# Reading a minibinder's interface with thioredoxin

The starting design is a 75-residue minibinder, an opening loop followed by three helices, modelled against thioredoxin from Hamiltosporidium.

Target: MLRHIQIESKEQYFDILKKNNTIGFVKMYATWCGPCNTMSKELERYSLPIPVNLYEIDIDKVSELAVEYKIRNIPALLVVTAEGKQIDLLLGYKDVNVFESLVTKHLDK

Starting binder: QNYPNSFELDYELEEELVKEFEDEDIFESFEEFYEYLIEKEGYKDDEMYRKAAKAMYKRVIRKAKEAREKRRKAQ

This is the structural model for those sequences.
Amino acid sequence: MLRHIQIESKEQYFDILKKNNTIGFVKMYATWCGPCNTMSKELERYSLPIPVNLYEIDIDKVSELAVEYKIRNIPALLVVTAEGKQIDLLLGYKDVNVFESLVTKHLDK
Amino acid sequence: QNYPNSFELDYELEEELVKEFEDEDIFESFEEFYEYLIEKEGYKDDEMYRKAAKAMYKRVIRKAKEAREKRRKAQ
């Protein structure tokens, strides 16, 4: 199961990461971004045998997080620690098989 | 760098524009702002770039207003 969690503020983001206390997956996007929308639609239909959180950040609403992670292209997929430290980054459109590989890389060891 | 399946974000440009707007409104309208981005900053004249420009315009105006308020309160 892929849980889509919309981030509404920087404070909420770090609070949720701390409470979940595990590796998080992050999608940076904008509503006007064509490839972002394509990737989002594919991920909405995607499912995993284990629960995985996908934190969704609209860079127009929570621009501070895109700046903090120095994101220069959208869409972007990040892997973060419970403290919010970036430990992996994929820039640009990726299909669901690439996302699945990213999840496997970080959750299977 | 150009990547066909992505949109590049220009933080340096946005920061420069925020500083320009702190002192005065340098464009009379969004249309002037968008024409500037097309002519001087390599924006394309299409629907996606227009929406991206509009989002930037809103952020620039908001950030410039916040910066003016911080200066006023610090006085």

The binder's opening loop forms backbone hydrogen bonds with the target's Arg72, Ile74 and Tyr93. Its first helix meets target Ala66 and Val67, and its third covers target Trp32 and reaches Asp60.

However plausible, the structures and binding effects here are computed, not measured. Each mutant is built on and compared with the template, the best design so far. Edits always name binder residues.

## The first helix and the binder's body

Tyr11 hydrogen-bonds to the backbone of target Ala66 and Ile71 and rests against Val67 and Ile71. Does binding survive Tyr11Phe intact?

Result: Yes, and it is predicted to improve. Phe11 loses the hydrogen bonds and lies against target Ala66 and Val67. This nonpolar patch probably suits a plain ring better than one whose hydroxyl must shed water to fit. The mutant becomes the template.

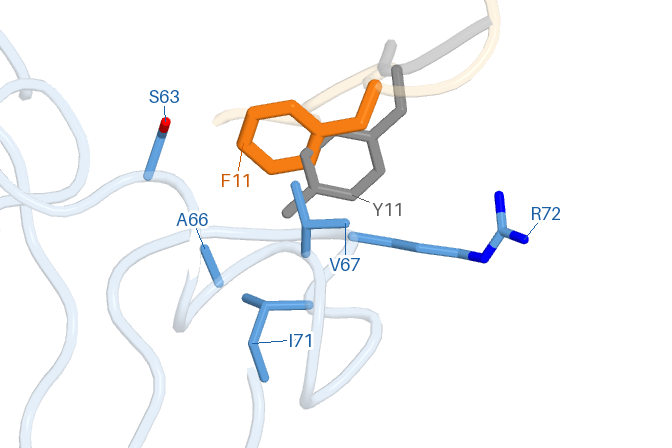
Tyr11Phe near target Ala66, Val67 and Ile71, with the old side chain gray, the new one orange and target residues blue. The close-ups each come from a single predicted structure, whose polar contacts are dashed; some don't hold up in repeat predictions, and the text doesn't count them.

Lys70, in the third helix, has no lasting target contact. Does Lys70Ala enhance binding?

Result: No, predicted binding is essentially unaltered. Alanine makes no contact either, and the template stays.

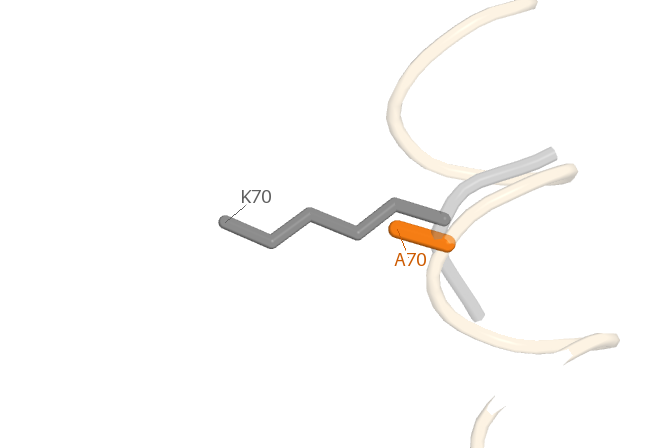
Lys70Ala, with no target residue close enough to draw.

## The opening loop and its supporting helices

Phe7 leans on target Trp32 and shares a backbone hydrogen bond with Ile74. Glu8 grazes target Arg72 and Asn73, and Phe11 covers Ala66 and Val67. Does Phe7Gln+Glu8Met+Phe11Gln raise, lower or preserve binding?

Result: It sharply lowers predicted binding, and no reliable pose emerges. Replacing two rings with polar amides probably removes important nonpolar packing.

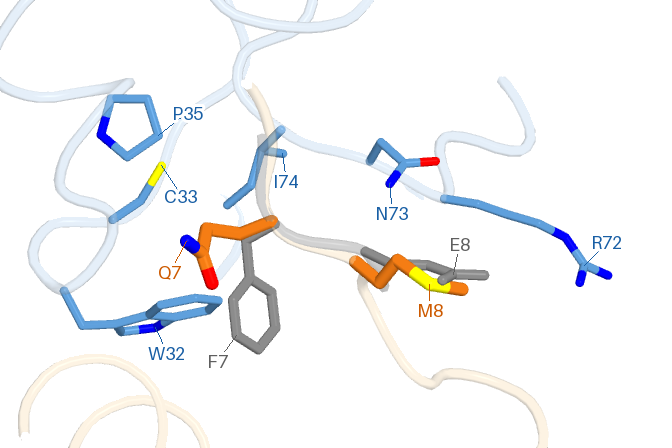
Phe7Gln+Glu8Met near target Trp32, Arg72, Asn73 and Ile74.

Ile38 in the second helix and Ala67 and Lys70 in the third all stand clear of the target. Does binding survive Ile38Leu+Ala67Leu+Lys70Ala intact?

Result: Yes, predicted binding is about the same. The replacements also stay off the interface, and none is kept.

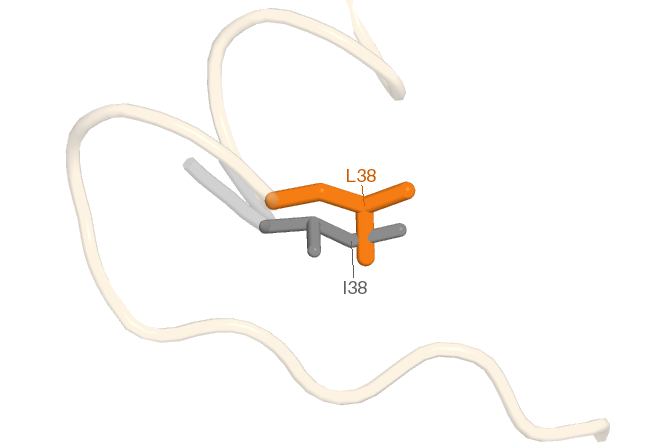
Ile38Leu, with no target residue in range.

Ser6 hydrogen-bonds to target Asn73, Phe11 lies on Ala66 and Val67, and Glu12 starts out salt-bridged to Arg72. Does Ser6Leu+Phe11Tyr+Glu12Lys enhance binding?

Result: No, predicted binding falls steeply, with no dependable pose. Leucine cannot supply serine's hydrogen bond, lysine may repel target Arg72, and tyrosine undoes the earlier gain. All three could contribute.

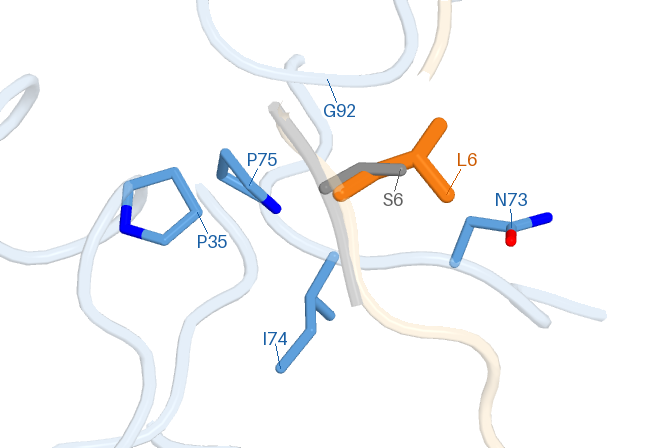
Ser6Leu near target Pro35, Asn73 and Ile74.

In the third helix, Met48 and Ala55 touch target Trp32, while Arg59 forms a salt bridge with Asp60. Does Met48Phe+Ala55Trp+Arg59Asn raise, lower or preserve binding?

Result: It greatly lowers predicted binding, leaving the placement uncertain. Two larger rings may crowd target Trp32, and neutral asparagine cannot form the salt bridge.

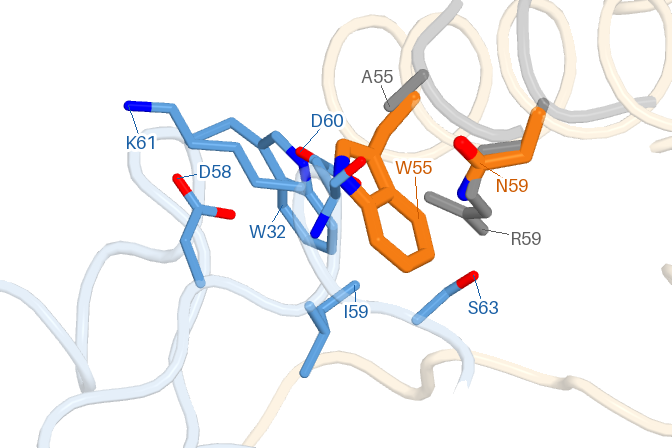
Ala55Trp+Arg59Asn, laid onto the earlier design's pose, near target Trp32 and Asp60.

Phe7 meets target Trp32, and Phe11 meets Ala66 and Val67. Leu9 nestles against target Arg72 and Ile74, pairing backbones with Arg72. Does binding survive Phe7Tyr+Leu9Tyr+Phe11Met intact?

Result: No, it is predicted to weaken greatly, without a settled pose. The tyrosines may force hydroxyls and bulk into snug nonpolar sites, while methionine gives up a flat ring.

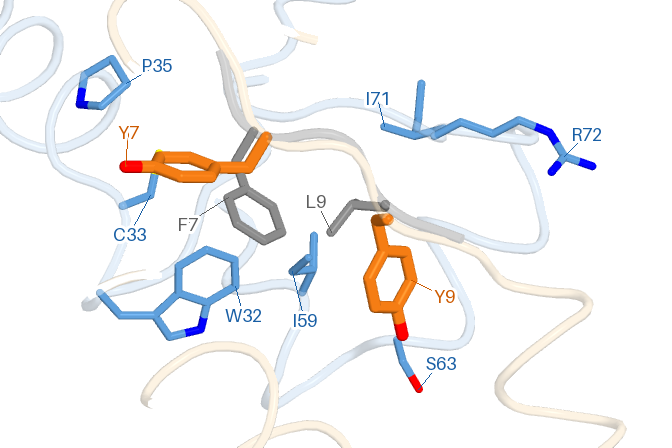
Phe7Tyr+Leu9Tyr near target Trp32, Ile59 and Arg72.

Pro4 brushes target Gly92 and Tyr93, Leu9 sits against Arg72 and Ile74, and Met48 against Trp32. Does Pro4Tyr+Leu9Phe+Met48Glu enhance binding?

Result: No, predicted binding is much reduced, and no trustworthy pose is found. Glutamate is probably a poor cover for target Trp32, and the loop edits may disturb the backbone pairing.

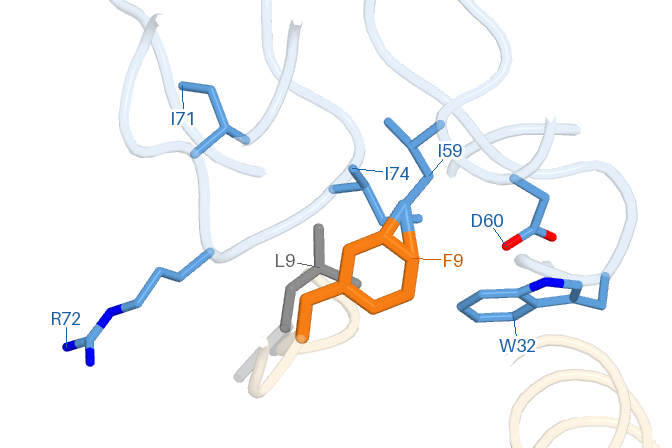
Leu9Phe near target Ile59, Arg72 and Ile74.

## Around the third helix and along the loop

Asp45 lies in the loop before the third helix, and Tyr49 and Val60 lie within that helix. None steadily touches the target. Does Asp45Lys+Tyr49His+Val60Ile raise, lower or preserve binding?

Result: It raises predicted binding, and all three edits enter the template. The new residues make no steady target contacts, so contacts do not explain the gain. Together they might stabilize the helix facing target Trp32.

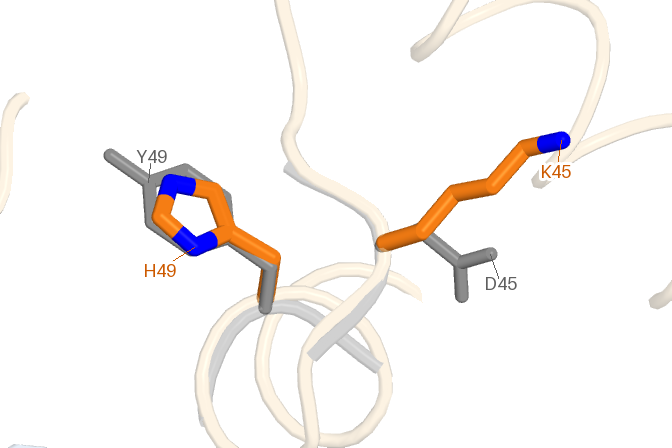
Asp45Lys+Tyr49His, with no target residue near enough to show.

Asn5 touches target Pro35 and pairs backbones with Tyr93. Leu9 contacts target Arg72 and Ile74, and Phe11 contacts Ala66 and Val67. Does binding survive Asn5Gln+Leu9Phe+Phe11Tyr intact?

Result: No, predicted binding weakens sharply. The backbone bonds persist, Tyr11 covers the same patch, Phe9 also reaches target Ile59 and Asn73, and binder Glu8 settles against Asn73. However, Gln5 leaves target Pro35, and binder Ser6 loses its hydrogen bond to Asn73. The added contacts may reflect a displaced loop more than a better fit.

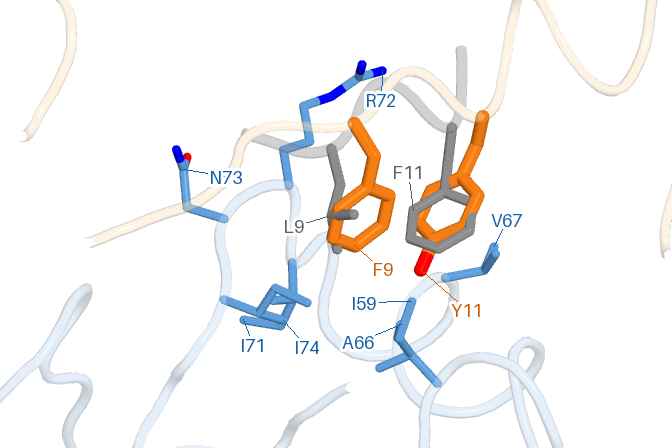
Leu9Phe+Phe11Tyr near target Ile59, Ala66, Val67 and Arg72.

Glu20 in the first helix and Lys70 and Lys73 in the third have no stable target partners. Does Glu20Leu+Lys70Ala+Lys73Ala enhance binding?

Result: No, predicted binding hardly changes. The neutral replacements find no partners either, and the template stands.

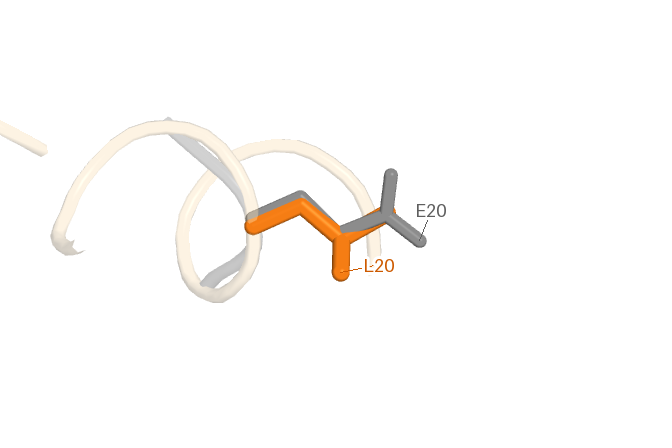
Glu20Leu, with no target residue close enough to appear.

Tyr3 rests on target Asn73 and Leu91, while Phe7 and Lys51 both press against Trp32. Does Tyr3Lys+Phe7Trp+Lys51Val raise, lower or preserve binding?

Result: It lowers predicted binding by a wide margin. Lys3 loses steady contact, Val51 still touches target Trp32, and Trp7 keeps its contacts while extending to Cys33 and Pro35. The lost tyrosine packing or an oversized ring at position 7 could be responsible.

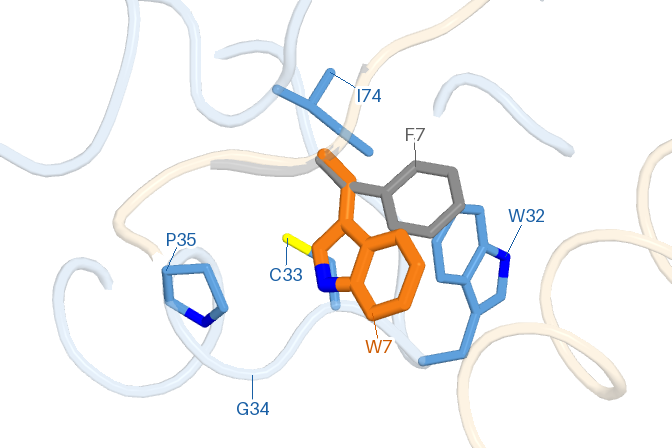
Phe7Trp near target Trp32, Cys33, Pro35 and Ile74.

## The helices behind the interface

Phe30 in the second helix and Ala67 and Lys73 in the third hold no steady contact with the target. Does binding survive Phe30Pro+Ala67Leu+Lys73Ala intact?

Result: Yes, and the prediction improves, making this the template. None of the replacements engages the target, so the cause is unclear. Proline can suit the start of a helix and may steady the fold, but it is not tested alone.

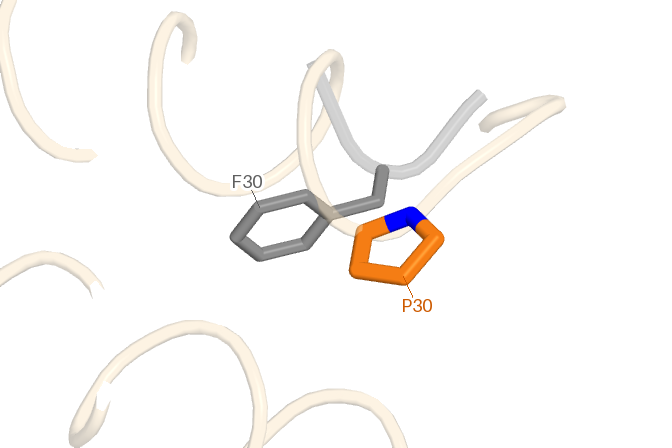
Phe30Pro, with no target residue within drawing range.

Lys40 in the second helix and Lys54 and Tyr57 in the third also lack regular target contacts. Does Lys40Glu+Lys54Glu+Tyr57Phe enhance binding?

Result: No, predicted binding stays about level, and the edits are dropped. No contacts form, which probably explains why two charge reversals matter so little.

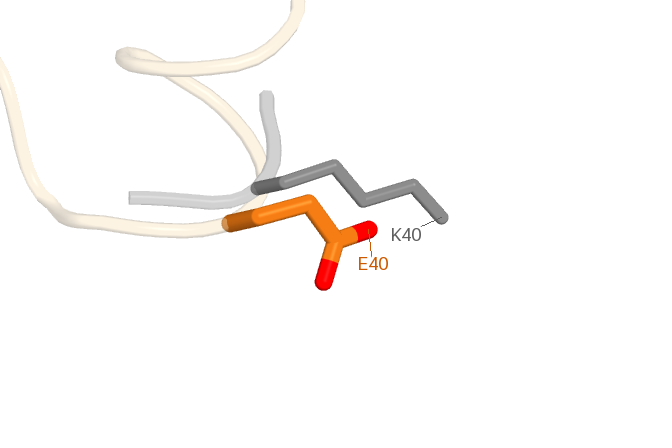
Lys40Glu, with no target residue nearby to draw.

Tyr36, in the second helix, has no consistent target contact. Does Tyr36Trp raise, lower or preserve binding?

Result: It roughly preserves predicted binding. The larger ring does not engage the target either, and Tyr36 stays.

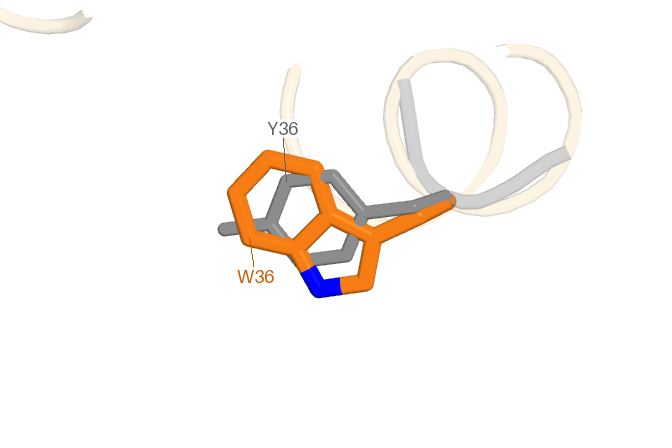
Tyr36Trp, with no target residue close enough to show.

## The loop and the polar edge

Leu9 lies against target Arg72 and Ile74. Arg59 salt-bridges to target Asp60, and Arg62 hydrogen-bonds to Ser63 and the Asp60 backbone. Does binding survive Leu9Phe+Arg59Leu+Arg62Glu intact?

Result: No, predicted binding drops steeply, with no convincing pose. Leucine cannot form the salt bridge, glutamate may repel target Asp60, and Phe9 may crowd the loop.

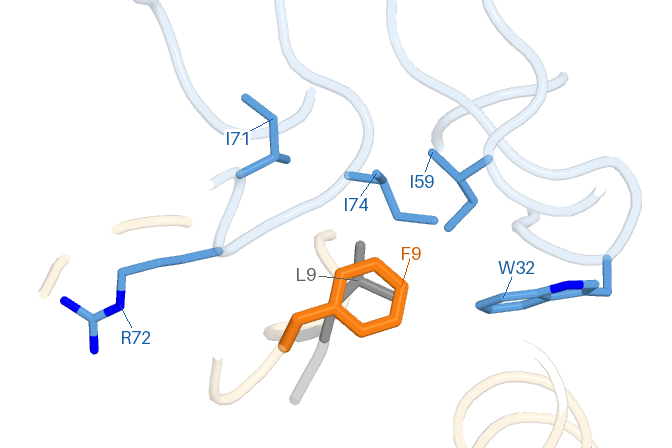
Leu9Phe near target Ile59, Arg72 and Ile74.

## What the target wants

The best design carries Tyr11Phe+Phe30Pro+Asp45Lys+Tyr49His+Val60Ile+Ala67Leu+Lys73Ala. Its interface is confidently modelled, and its predicted binding is far better than the starting design's.

Final binder: QNYPNSFELDFELEEELVKEFEDEDIFESPEEFYEYLIEKEGYKKDEMHRKAAKAMYKRIIRKAKELREKRRAAQ

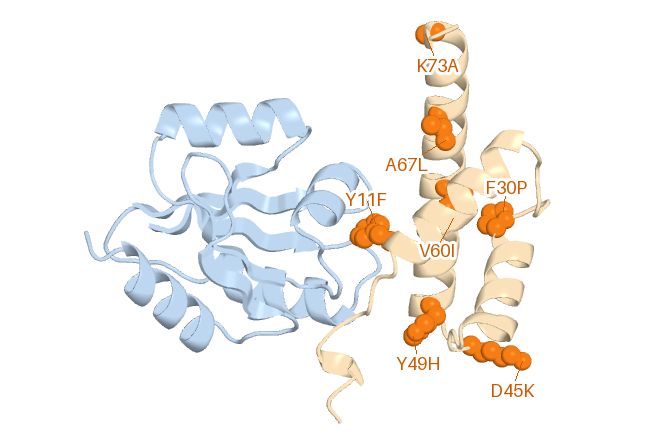
The final complex, with the target pale blue, the binder pale orange and side chains that differ from the start as orange spheres.

The predictions favor a loop whose backbone pairs through Asn5, Phe7 and Leu9 with target Tyr93, Ile74 and Arg72 respectively, while small, polar Ser6 bonds to Asn73. They favor phenylalanine at binder position 11, over target Ala66 and Val67, the only improvement traced to a single edit.

Target Trp32 appears to want a close nonpolar cover, supplied by binder Phe7, Met48, the stem of Lys51, and small Ala52 and Ala55. At the polar edge, the modelled interface uses basic side chains: binder Arg59 and Arg62 engage target Asp60, and Arg62 and Lys63 bond to Ser63. Edits away from the interface can also help.

The predictions argue against enlarging Phe7, Leu9 or Ala55, making the nonpolar contacts polar, and removing the positive charges near target Asp60. These warnings come from combined edits, so they apply more firmly to the pattern than to any single position.